# Tuning a nanobody against a helix-turn-helix regulator

Target, a helix-turn-helix transcriptional regulator from Frankiaceae (possibly a single domain of it): MTGVTGRLLSLGDVAALLVETSPTGTISRQTADAITRRKGFPDPVTRTAAGRLWDEEQVRAWIAEHRRPPEAPPDTGPLR

Starting nanobody: EVQLVESGGGLVQAGGSLRLSCVASGIISDTNFLAWYRQPPGNERDWVATIRRSLEWYADSVKGRFTVSRDNAKNTLYLQMNSLEPEDTATYYCWDFNRRIWGQGTLVTVSS

A model of the two together, with the target as the first chain:
């Protein structure tokens, strides 16, 4: 376990991060909830009366591994 | 119309550090994907790192050594390169996904 240097994230905060990977710029809370329940998604570090909380660093690492950015076209010039 | 200009390249010893800059002549939206690529001599361009807002992605070969960042007020993308190895020798290019433009490149040479 790495030390926590950032914030704890609510489901809404996780949804906001997931939106950053989306071309449409939207992800519903229901969709975010489904994603947080997938095998391999980080476990919540704690629960409050308002819900589950996750470590920000762990969620960002999961996103970096599982939500790849688009690729630039190759710099090959005209048709080959 | 909008141009990307890389700078900060040069000759550095293995184990050293360099910081590359990519300055855009126009506003860079924070919703844009911005990336660094590199082209080693005689080889194809390889992906290095990508940033969008607060998310960063890295090629396995540079994870832990390179950090991509941006300063929206300066319309500038950065690449901090630490623990440089001879295999990092390449011309480094920035890429703007929204505008679909490349910069001119900046050469990094890492000597042993």
């Amino acid at each position: 376990m790495t030390g926590v240097t950032g914030r704890l994230l609510s489901l809404g905060d996780v949804a906001a991060l997931l939106v950053e990977t989306s071309p449409t710029g939207t992800i519903s809370r229901q969709t975010a909830d489904a994603i947080t329940r997938r095998k391999g998604f980080p476990d919540p570090v704690t629960r409050t009366a308002a819900g589950r909380l996750w470590d920000e660093e762990q969620v960002r690492a999961w996103i970096a591994e599982h939500r790849r950015p688009p690729e630039a076209p190759p710099d090959t010039g005209p048709l080959r | 119309e909008v141009q990307l200009v890389e700078s900060g390249g040069g000759l550095v010893q293995a184990g050293g550090s360099l910081r590359l800059s990519c300055v855009a002549s126009g506003i860079i939206s924070d919703t844009n994907f911005l990336a660094w690529y590199r082209q080693p001599p005689g080889n194809e361009r390889d992906w290095v790192a990508t940033i969008r807002r607060s998310l960063e992605w890295y090629a396995d070969s540079v994870k832990g050594r390179f950090t991509v960042s941006r300063d929206n007020a300066k319309n500038t993308l950065y690449l901090q390169m630490n623990s440089l190895e001879p295999e990092d020798t390449a011309t480094y290019y920035c890429w703007d996904f929204n505008r679909r433009i490349w910069g001119q490149g900046t050469l990094v040479t890492v000597s042993s």

The site on the target had a helical part, including Glu20, Arg60, Ile63 and Ala64, and a proline-rich loop running on from Arg67. The nanobody's CDR2 lay mainly against the helices, while CDR1, CDR3 and some framework residues met the loop. Numbering is sequential along each chain and follows no antibody scheme.

All structures and outcomes here were predicted by computer, and real binding may differ. Each trial altered the working design, meaning the best one so far, and was compared with it.

## CDR2 and the target's helices

The first trial was R52E+W57F, both in CDR2. The binder's Arg52 had rested against the target's Glu20 and hydrogen-bonded to its backbone. Its Trp57 had covered Ala64 and Pro69 and bonded to the backbone of Arg67. Against the working design, this variant lost on predicted affinity, and no reliable binding arrangement emerged. Glutamate may have been repelled by Glu20, and phenylalanine lacks tryptophan's ring NH for hydrogen bonding, so either change could have been responsible.

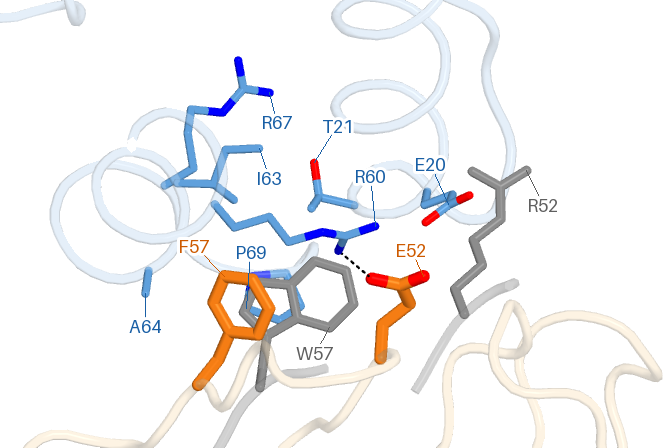
R52E+W57F near the target's Glu20, Ala64, Arg67 and Pro69, with old side chains in gray, new ones in orange and target residues in blue. Only one of the repeated predictions is pictured each time, with dashes for its possible hydrogen bonds; a bond that most other predictions lack is treated as absent in the text.

L55R+F97W changed the binder's Leu55, which lay against the target's Glu20 and Ile63, and Phe97 in CDR3, which lay against Pro70 and Glu71. The pair left the nanobody a weaker binder in the model, with its placement uncertain. A charge beside the hydrophobic Ile63 or a bulkier ring against the loop might have fitted poorly, but the trial could not separate the two.

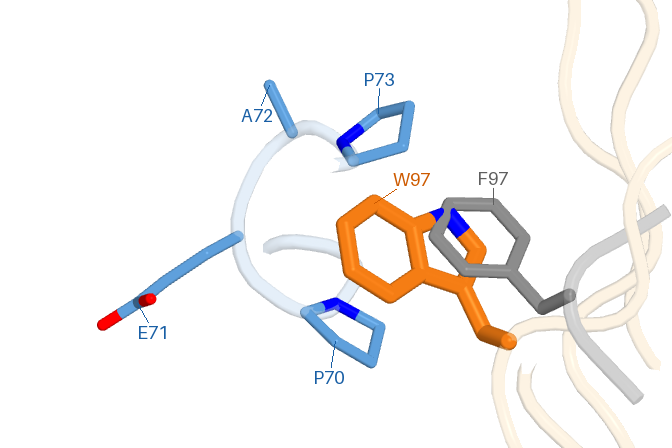
F97W beside the target's loop from Pro70 to Pro73.

S54T added a methyl group to a CDR2 serine that hydrogen-bonded to the target's Glu20 and Arg60 through both backbone and side chain. It came out far ahead of the working design in the prediction and was carried forward. Thr54 made the same bonds, so the contacts alone did not explain the gain. Threonine's branched side chain may have held the hydroxyl more steadily in place.

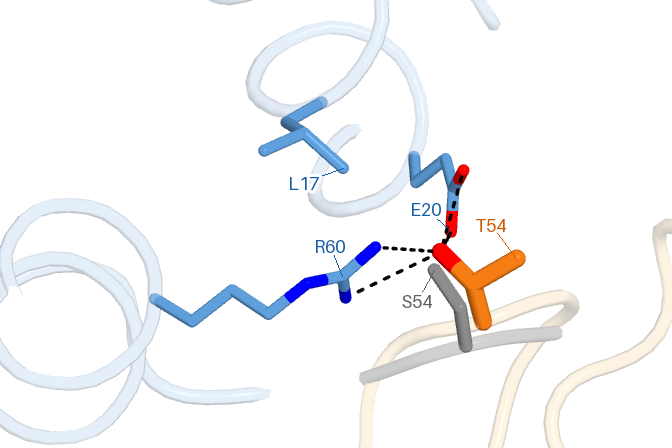
S54T with the target's Leu17, Glu20 and Arg60.

T54G then removed that side chain, which had bonded to Glu20 and Arg60. If this change were made, binding would probably be severely compromised. The model no longer settled on a position for the nanobody. Glycine has no hydroxyl and makes a loop more flexible, both plausible costs here.

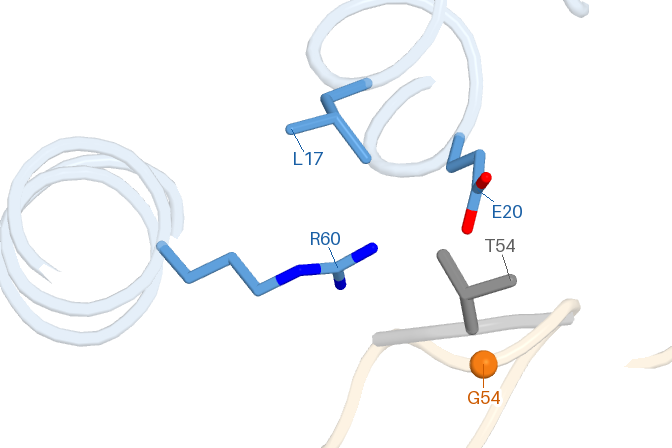
T54G, laid onto the working design's pose, near the target's Leu17, Glu20 and Arg60.

## The proline-rich loop and the region around Ser22

F97E put an acid in place of the CDR3 ring that touched the target's Pro70. The change was predicted to make little difference to binding and was not kept. Glu97 still reached Pro70, suggesting that this contact did not require an aromatic ring.

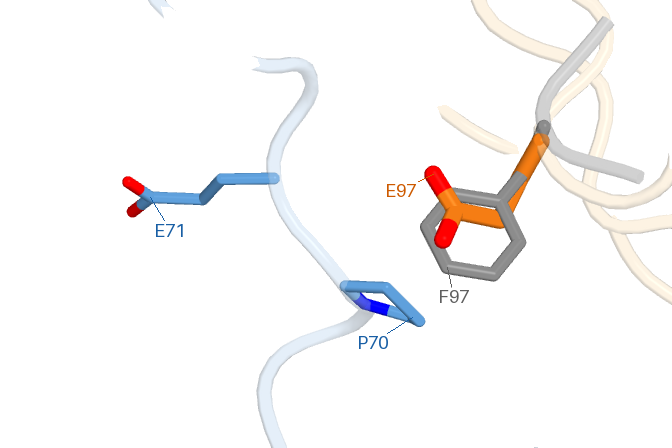
F97E next to the target's Pro70 and Glu71.

F33L replaced a CDR1 ring that sat among the target's Ser22, Pro23, Pro69 and Pro70. On predicted affinity, the variant lost to the working design by a wide margin, and it could not be docked convincingly. Aromatic faces stack well against prolines, and the smaller, branched leucine probably could not cover the same surface.

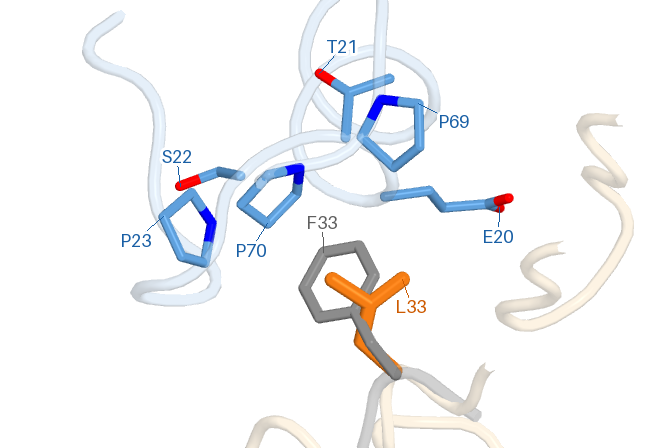
F33L among the target's Ser22, Pro23, Pro69 and Pro70.

R52Y changed the binder arginine that now hydrogen-bonded to the target backbone at Val19, Glu20 and Ser22. It left the nanobody a much weaker binder in the prediction, without a dependable complex. Arginine can donate hydrogen bonds to several carbonyls at once, which neither tyrosine nor the earlier glutamate could do. That was the likely loss.

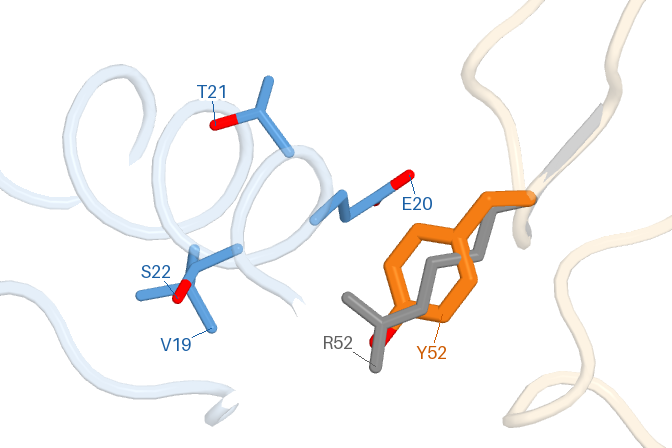
R52Y, laid onto the working design's pose, beside the target's Val19, Glu20 and Ser22.

W95Y shrank the CDR3 ring lying against the target's Ala72 and Pro73. Its computed binding came out about level with the working design, so Trp95 stayed. Tyr95 touched the same residues, and its flat face apparently served equally well.

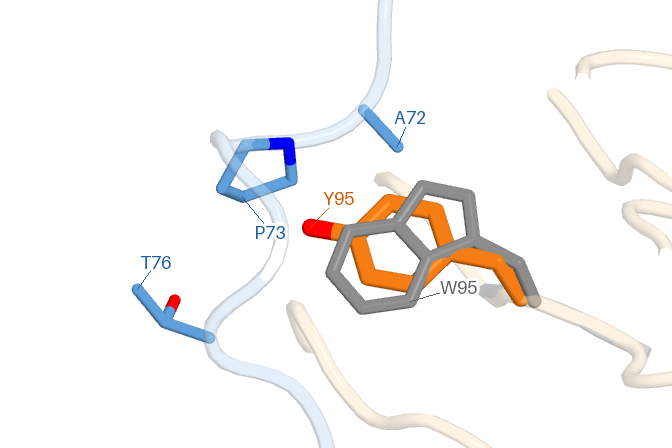
W95Y with the target's Ala72, Pro73 and Thr76.

## The Ile63–Ala64 patch and neighboring contacts

L55M altered the CDR2 leucine that touched the target's Glu20, Thr21 and Ile63 and bonded to Glu20 through its backbone. With this change, binding would probably be improved, and it joined Thr54 in the working design. Met55 kept the backbone bond and the packing with Glu20 and Ile63, while trading Thr21 for Ala64. Elsewhere, the binder's Phe33 lost touch with Ser22. Methionine's long, flexible side chain may have followed the nonpolar helix surface better than leucine, without the charge of the arginine tried earlier.

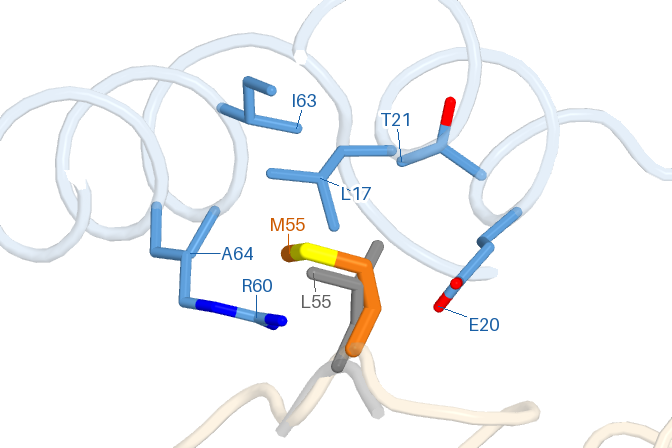
L55M among the target's Glu20, Thr21, Ile63 and Ala64.

Next came W57R+F97L. The binder's Trp57 had spanned the target's Thr21, Ala64 and Pro69 and bonded to the Arg67 backbone, while Phe97 had touched Pro70 and Glu71. The pair was predicted to hurt binding badly and gave no trustworthy structure for the complex. Since position 97 had tolerated glutamate, suspicion fell mainly on losing the broad tryptophan ring, though neither change was tried alone.

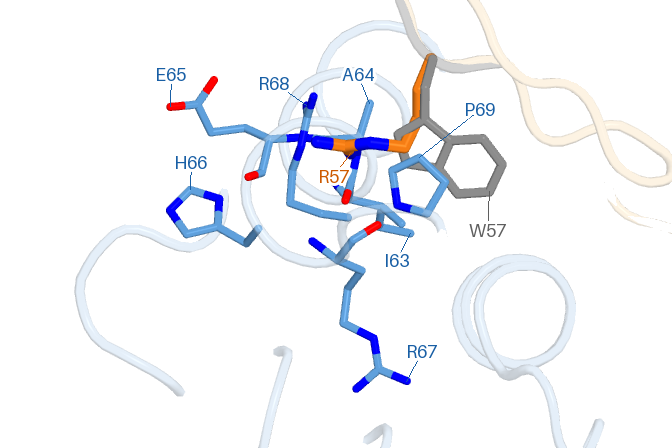
W57R, laid onto the working design's pose, near the target's Ala64, Arg67 and Pro69.

T31N+T54G combined a change at the binder's Thr31, a CDR1 residue with no lasting target contact, and one at Thr54, the partner of Glu20 and Arg60. Against the working design, the variant lost heavily on modelled affinity, and its position on the target was unresolved. T54G had done as much alone, so little could be learned about Asn31.

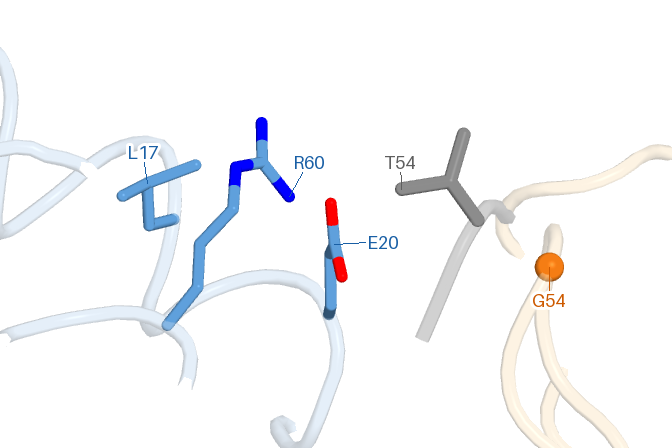
T54G beside the target's Leu17, Glu20 and Arg60.

F97E was tried again, now alongside Met55, with the original ring touching the target's Pro70 and Glu71. It left the nanobody about as good a binder in the model and was set aside. Glu97 kept Pro70 but not Glu71, a contact that evidently added little.

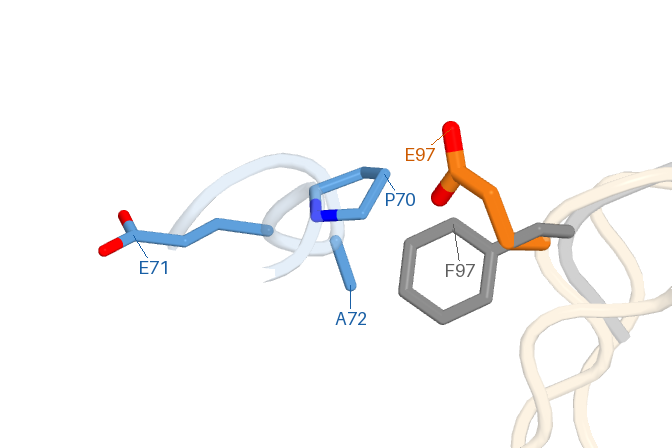
F97E near the target's Pro70, Glu71 and Ala72.

T31D+T54G put an acid at the binder's Thr31, which lacked a steady partner, and removed the Thr54 side chain from Glu20 and Arg60. The prediction placed it far behind the working design, with no clear way of binding. The missing hydroxyl was again a sufficient explanation, leaving the effect of Asp31 unknown.

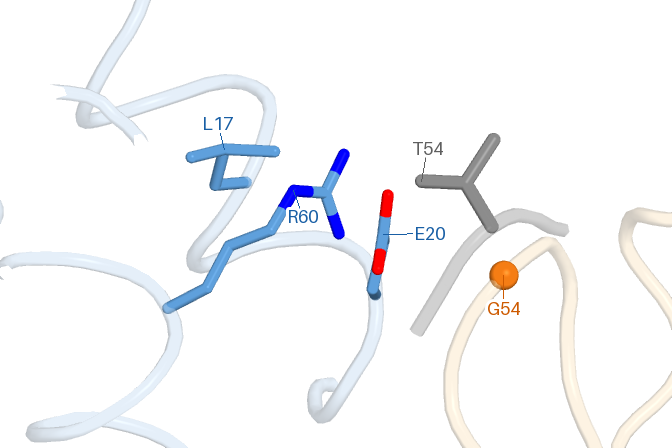
T54G shown with the target's Leu17, Glu20 and Arg60.

## The rim and the contacts within it

T31N+E56R changed the binder's Thr31, which made no consistent contact, and Glu56 in CDR2, which only grazed the target's Ala64. If both changes were made, binding would probably be improved, and both were carried forward. Asn31 found no steady partner and Arg56 still only brushed Ala64, so contacts did not account for the gain. Altered charge or loop shape might have contributed, but neither change could be credited alone.

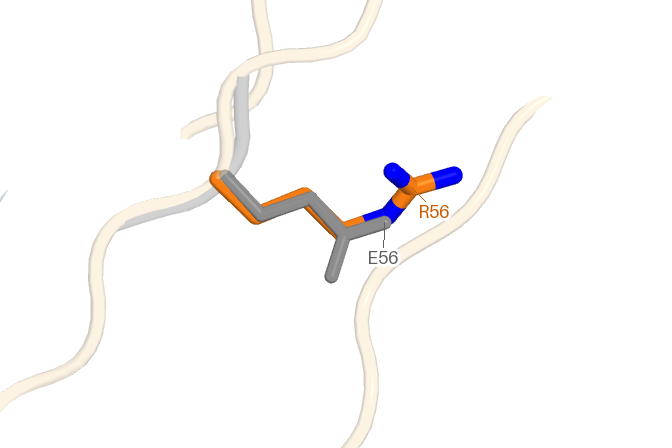
E56R, with no target residue close enough to be drawn.

R53K swapped a CDR2 arginine that lay against the target's Glu20 and formed a salt bridge with it. Binding was predicted to be about unchanged, and Arg53 stayed. Lys53 kept the packing without the salt bridge, suggesting that a long, positive side chain nearby was enough.

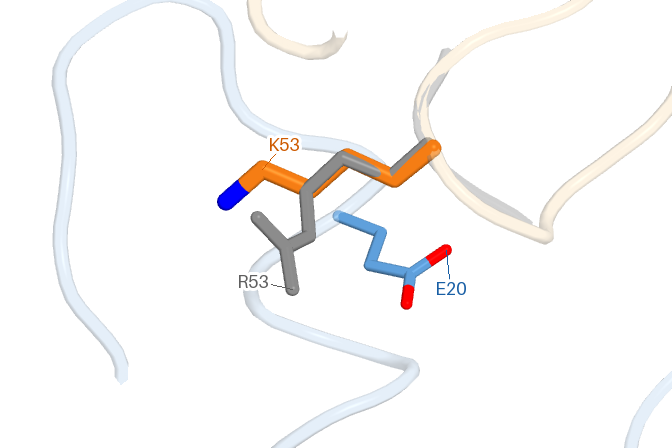
R53K beside the target's Glu20.

F97E returned on this newer background, where the binder's Phe97 still touched Pro70 and Glu71. The variant roughly tied with the working design on predicted affinity and was not adopted. Glu97 again met only Pro70, reinforcing the impression of a tolerant position.

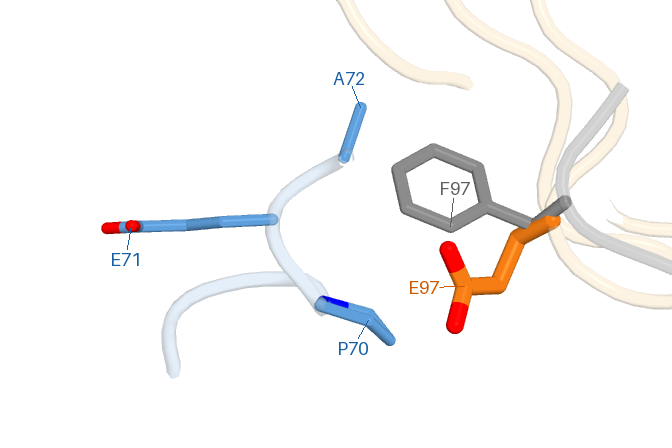
F97E with the target's Pro70, Glu71 and Ala72.

T54A trimmed the binder threonine that bonded to Glu20 and Arg60 and now also pressed against Glu20. It left the nanobody a far weaker binder in the model, which could not place it with any certainty. Alanine lacks glycine's extra flexibility, so the missing hydroxyl became the likeliest explanation for both results.

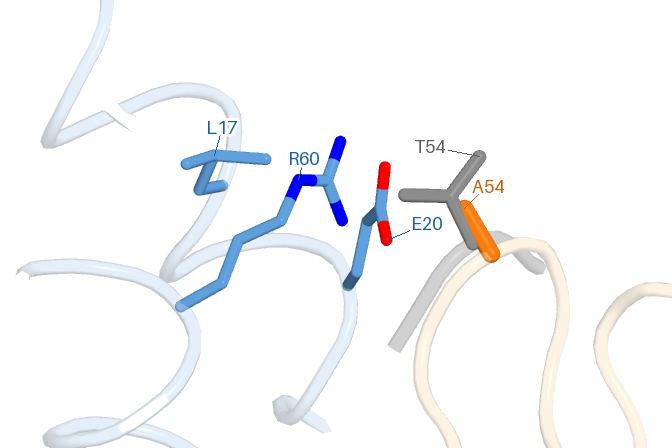
T54A near the target's Leu17, Glu20 and Arg60.

W57I+F97Y replaced the binder's Trp57, which covered Thr21, Ala64 and Pro69 and bonded to the Arg67 backbone, and added a hydroxyl to Phe97 beside Pro70 and Glu71. Computed binding came out far behind the working design, with no credible arrangement of the two proteins. Isoleucine offers neither a broad ring nor a side-chain hydrogen bond. Every variant lacking Trp57 had fared worse, although each carried a second change.

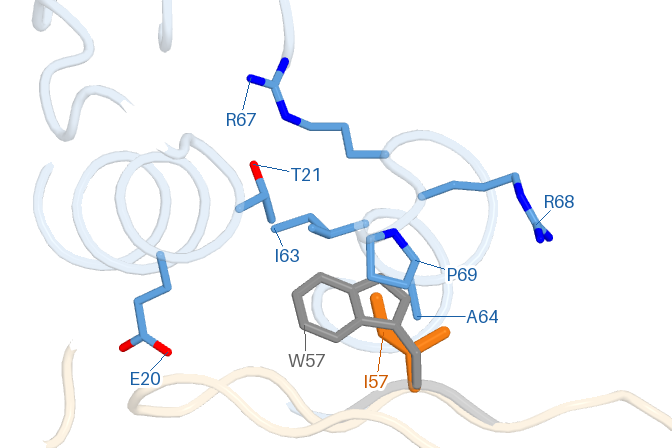
W57I, laid onto the working design's pose, near the target's Thr21, Ala64, Arg67 and Pro69.

D30S removed a charge from a CDR1 residue with no regular target contact. With this change, binding would probably be almost untouched, and it was not kept. Ser30 also found no steady partner, which likely explained the tie. The binder's Met55 picked up a contact with the target's Leu17, without evident benefit.

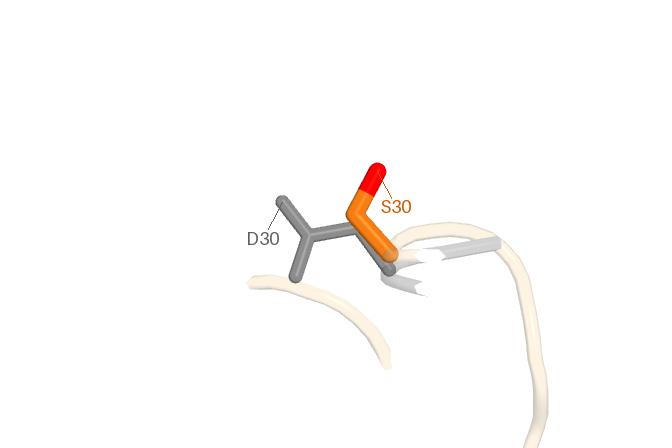
D30S, with no target residue near enough to be drawn.

## The whole interface

The best design carried T31N+S54T+L55M+E56R. It was predicted to bind far better than the starting nanobody, and its interface was modelled with confidence.

Final nanobody: EVQLVESGGGLVQAGGSLRLSCVASGIISDNNFLAWYRQPPGNERDWVATIRRTMRWYADSVKGRFTVSRDNAKNTLYLQMNSLEPEDTATYYCWDFNRRIWGQGTLVTVSS

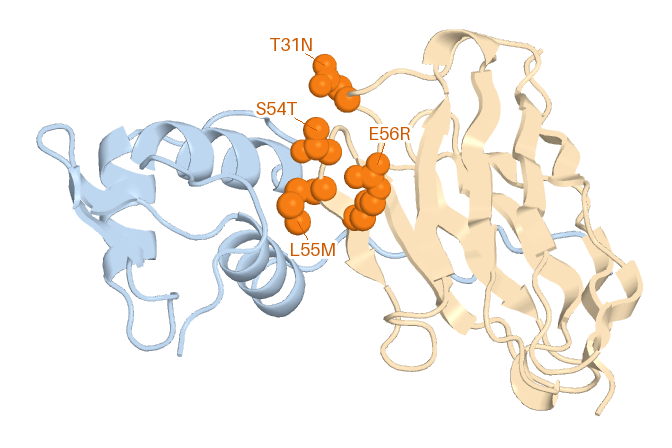
The final complex, with the target in pale blue, the binder in pale orange and side chains that differ from the start as orange spheres.

Around the target's Glu20, the predictions favored precise hydrogen bonding from CDR2. Binder position 54 needed a small side chain with a hydroxyl for Glu20 and Arg60, preferably threonine. Position 52 favored arginine against the target backbone, while 53 accepted arginine or lysine. Flexible, nonpolar methionine at 55 suited Ile63 and Ala64. Asn31 and Arg56 were favored as a pair, for unclear reasons.

Along the proline-rich loop, the predictions favored aromatic rings: the binder's Phe33 against Pro69 and Pro70, probably Trp57 between the helices and Pro69, and tryptophan or tyrosine at 95 against Ala72 and Pro73. The framework's Tyr37, Tyr93 and Trp102 also met this loop, between Ala72 and Pro78, but were never varied. Positions 30 and 97 tolerated serine and glutamate, respectively.

The predictions argued most clearly against removing the hydroxyl at 54, putting tyrosine at 52 or putting leucine at 33. On the less direct evidence of paired changes, they also discouraged an acid at 52, arginine at 55 and replacing Trp57.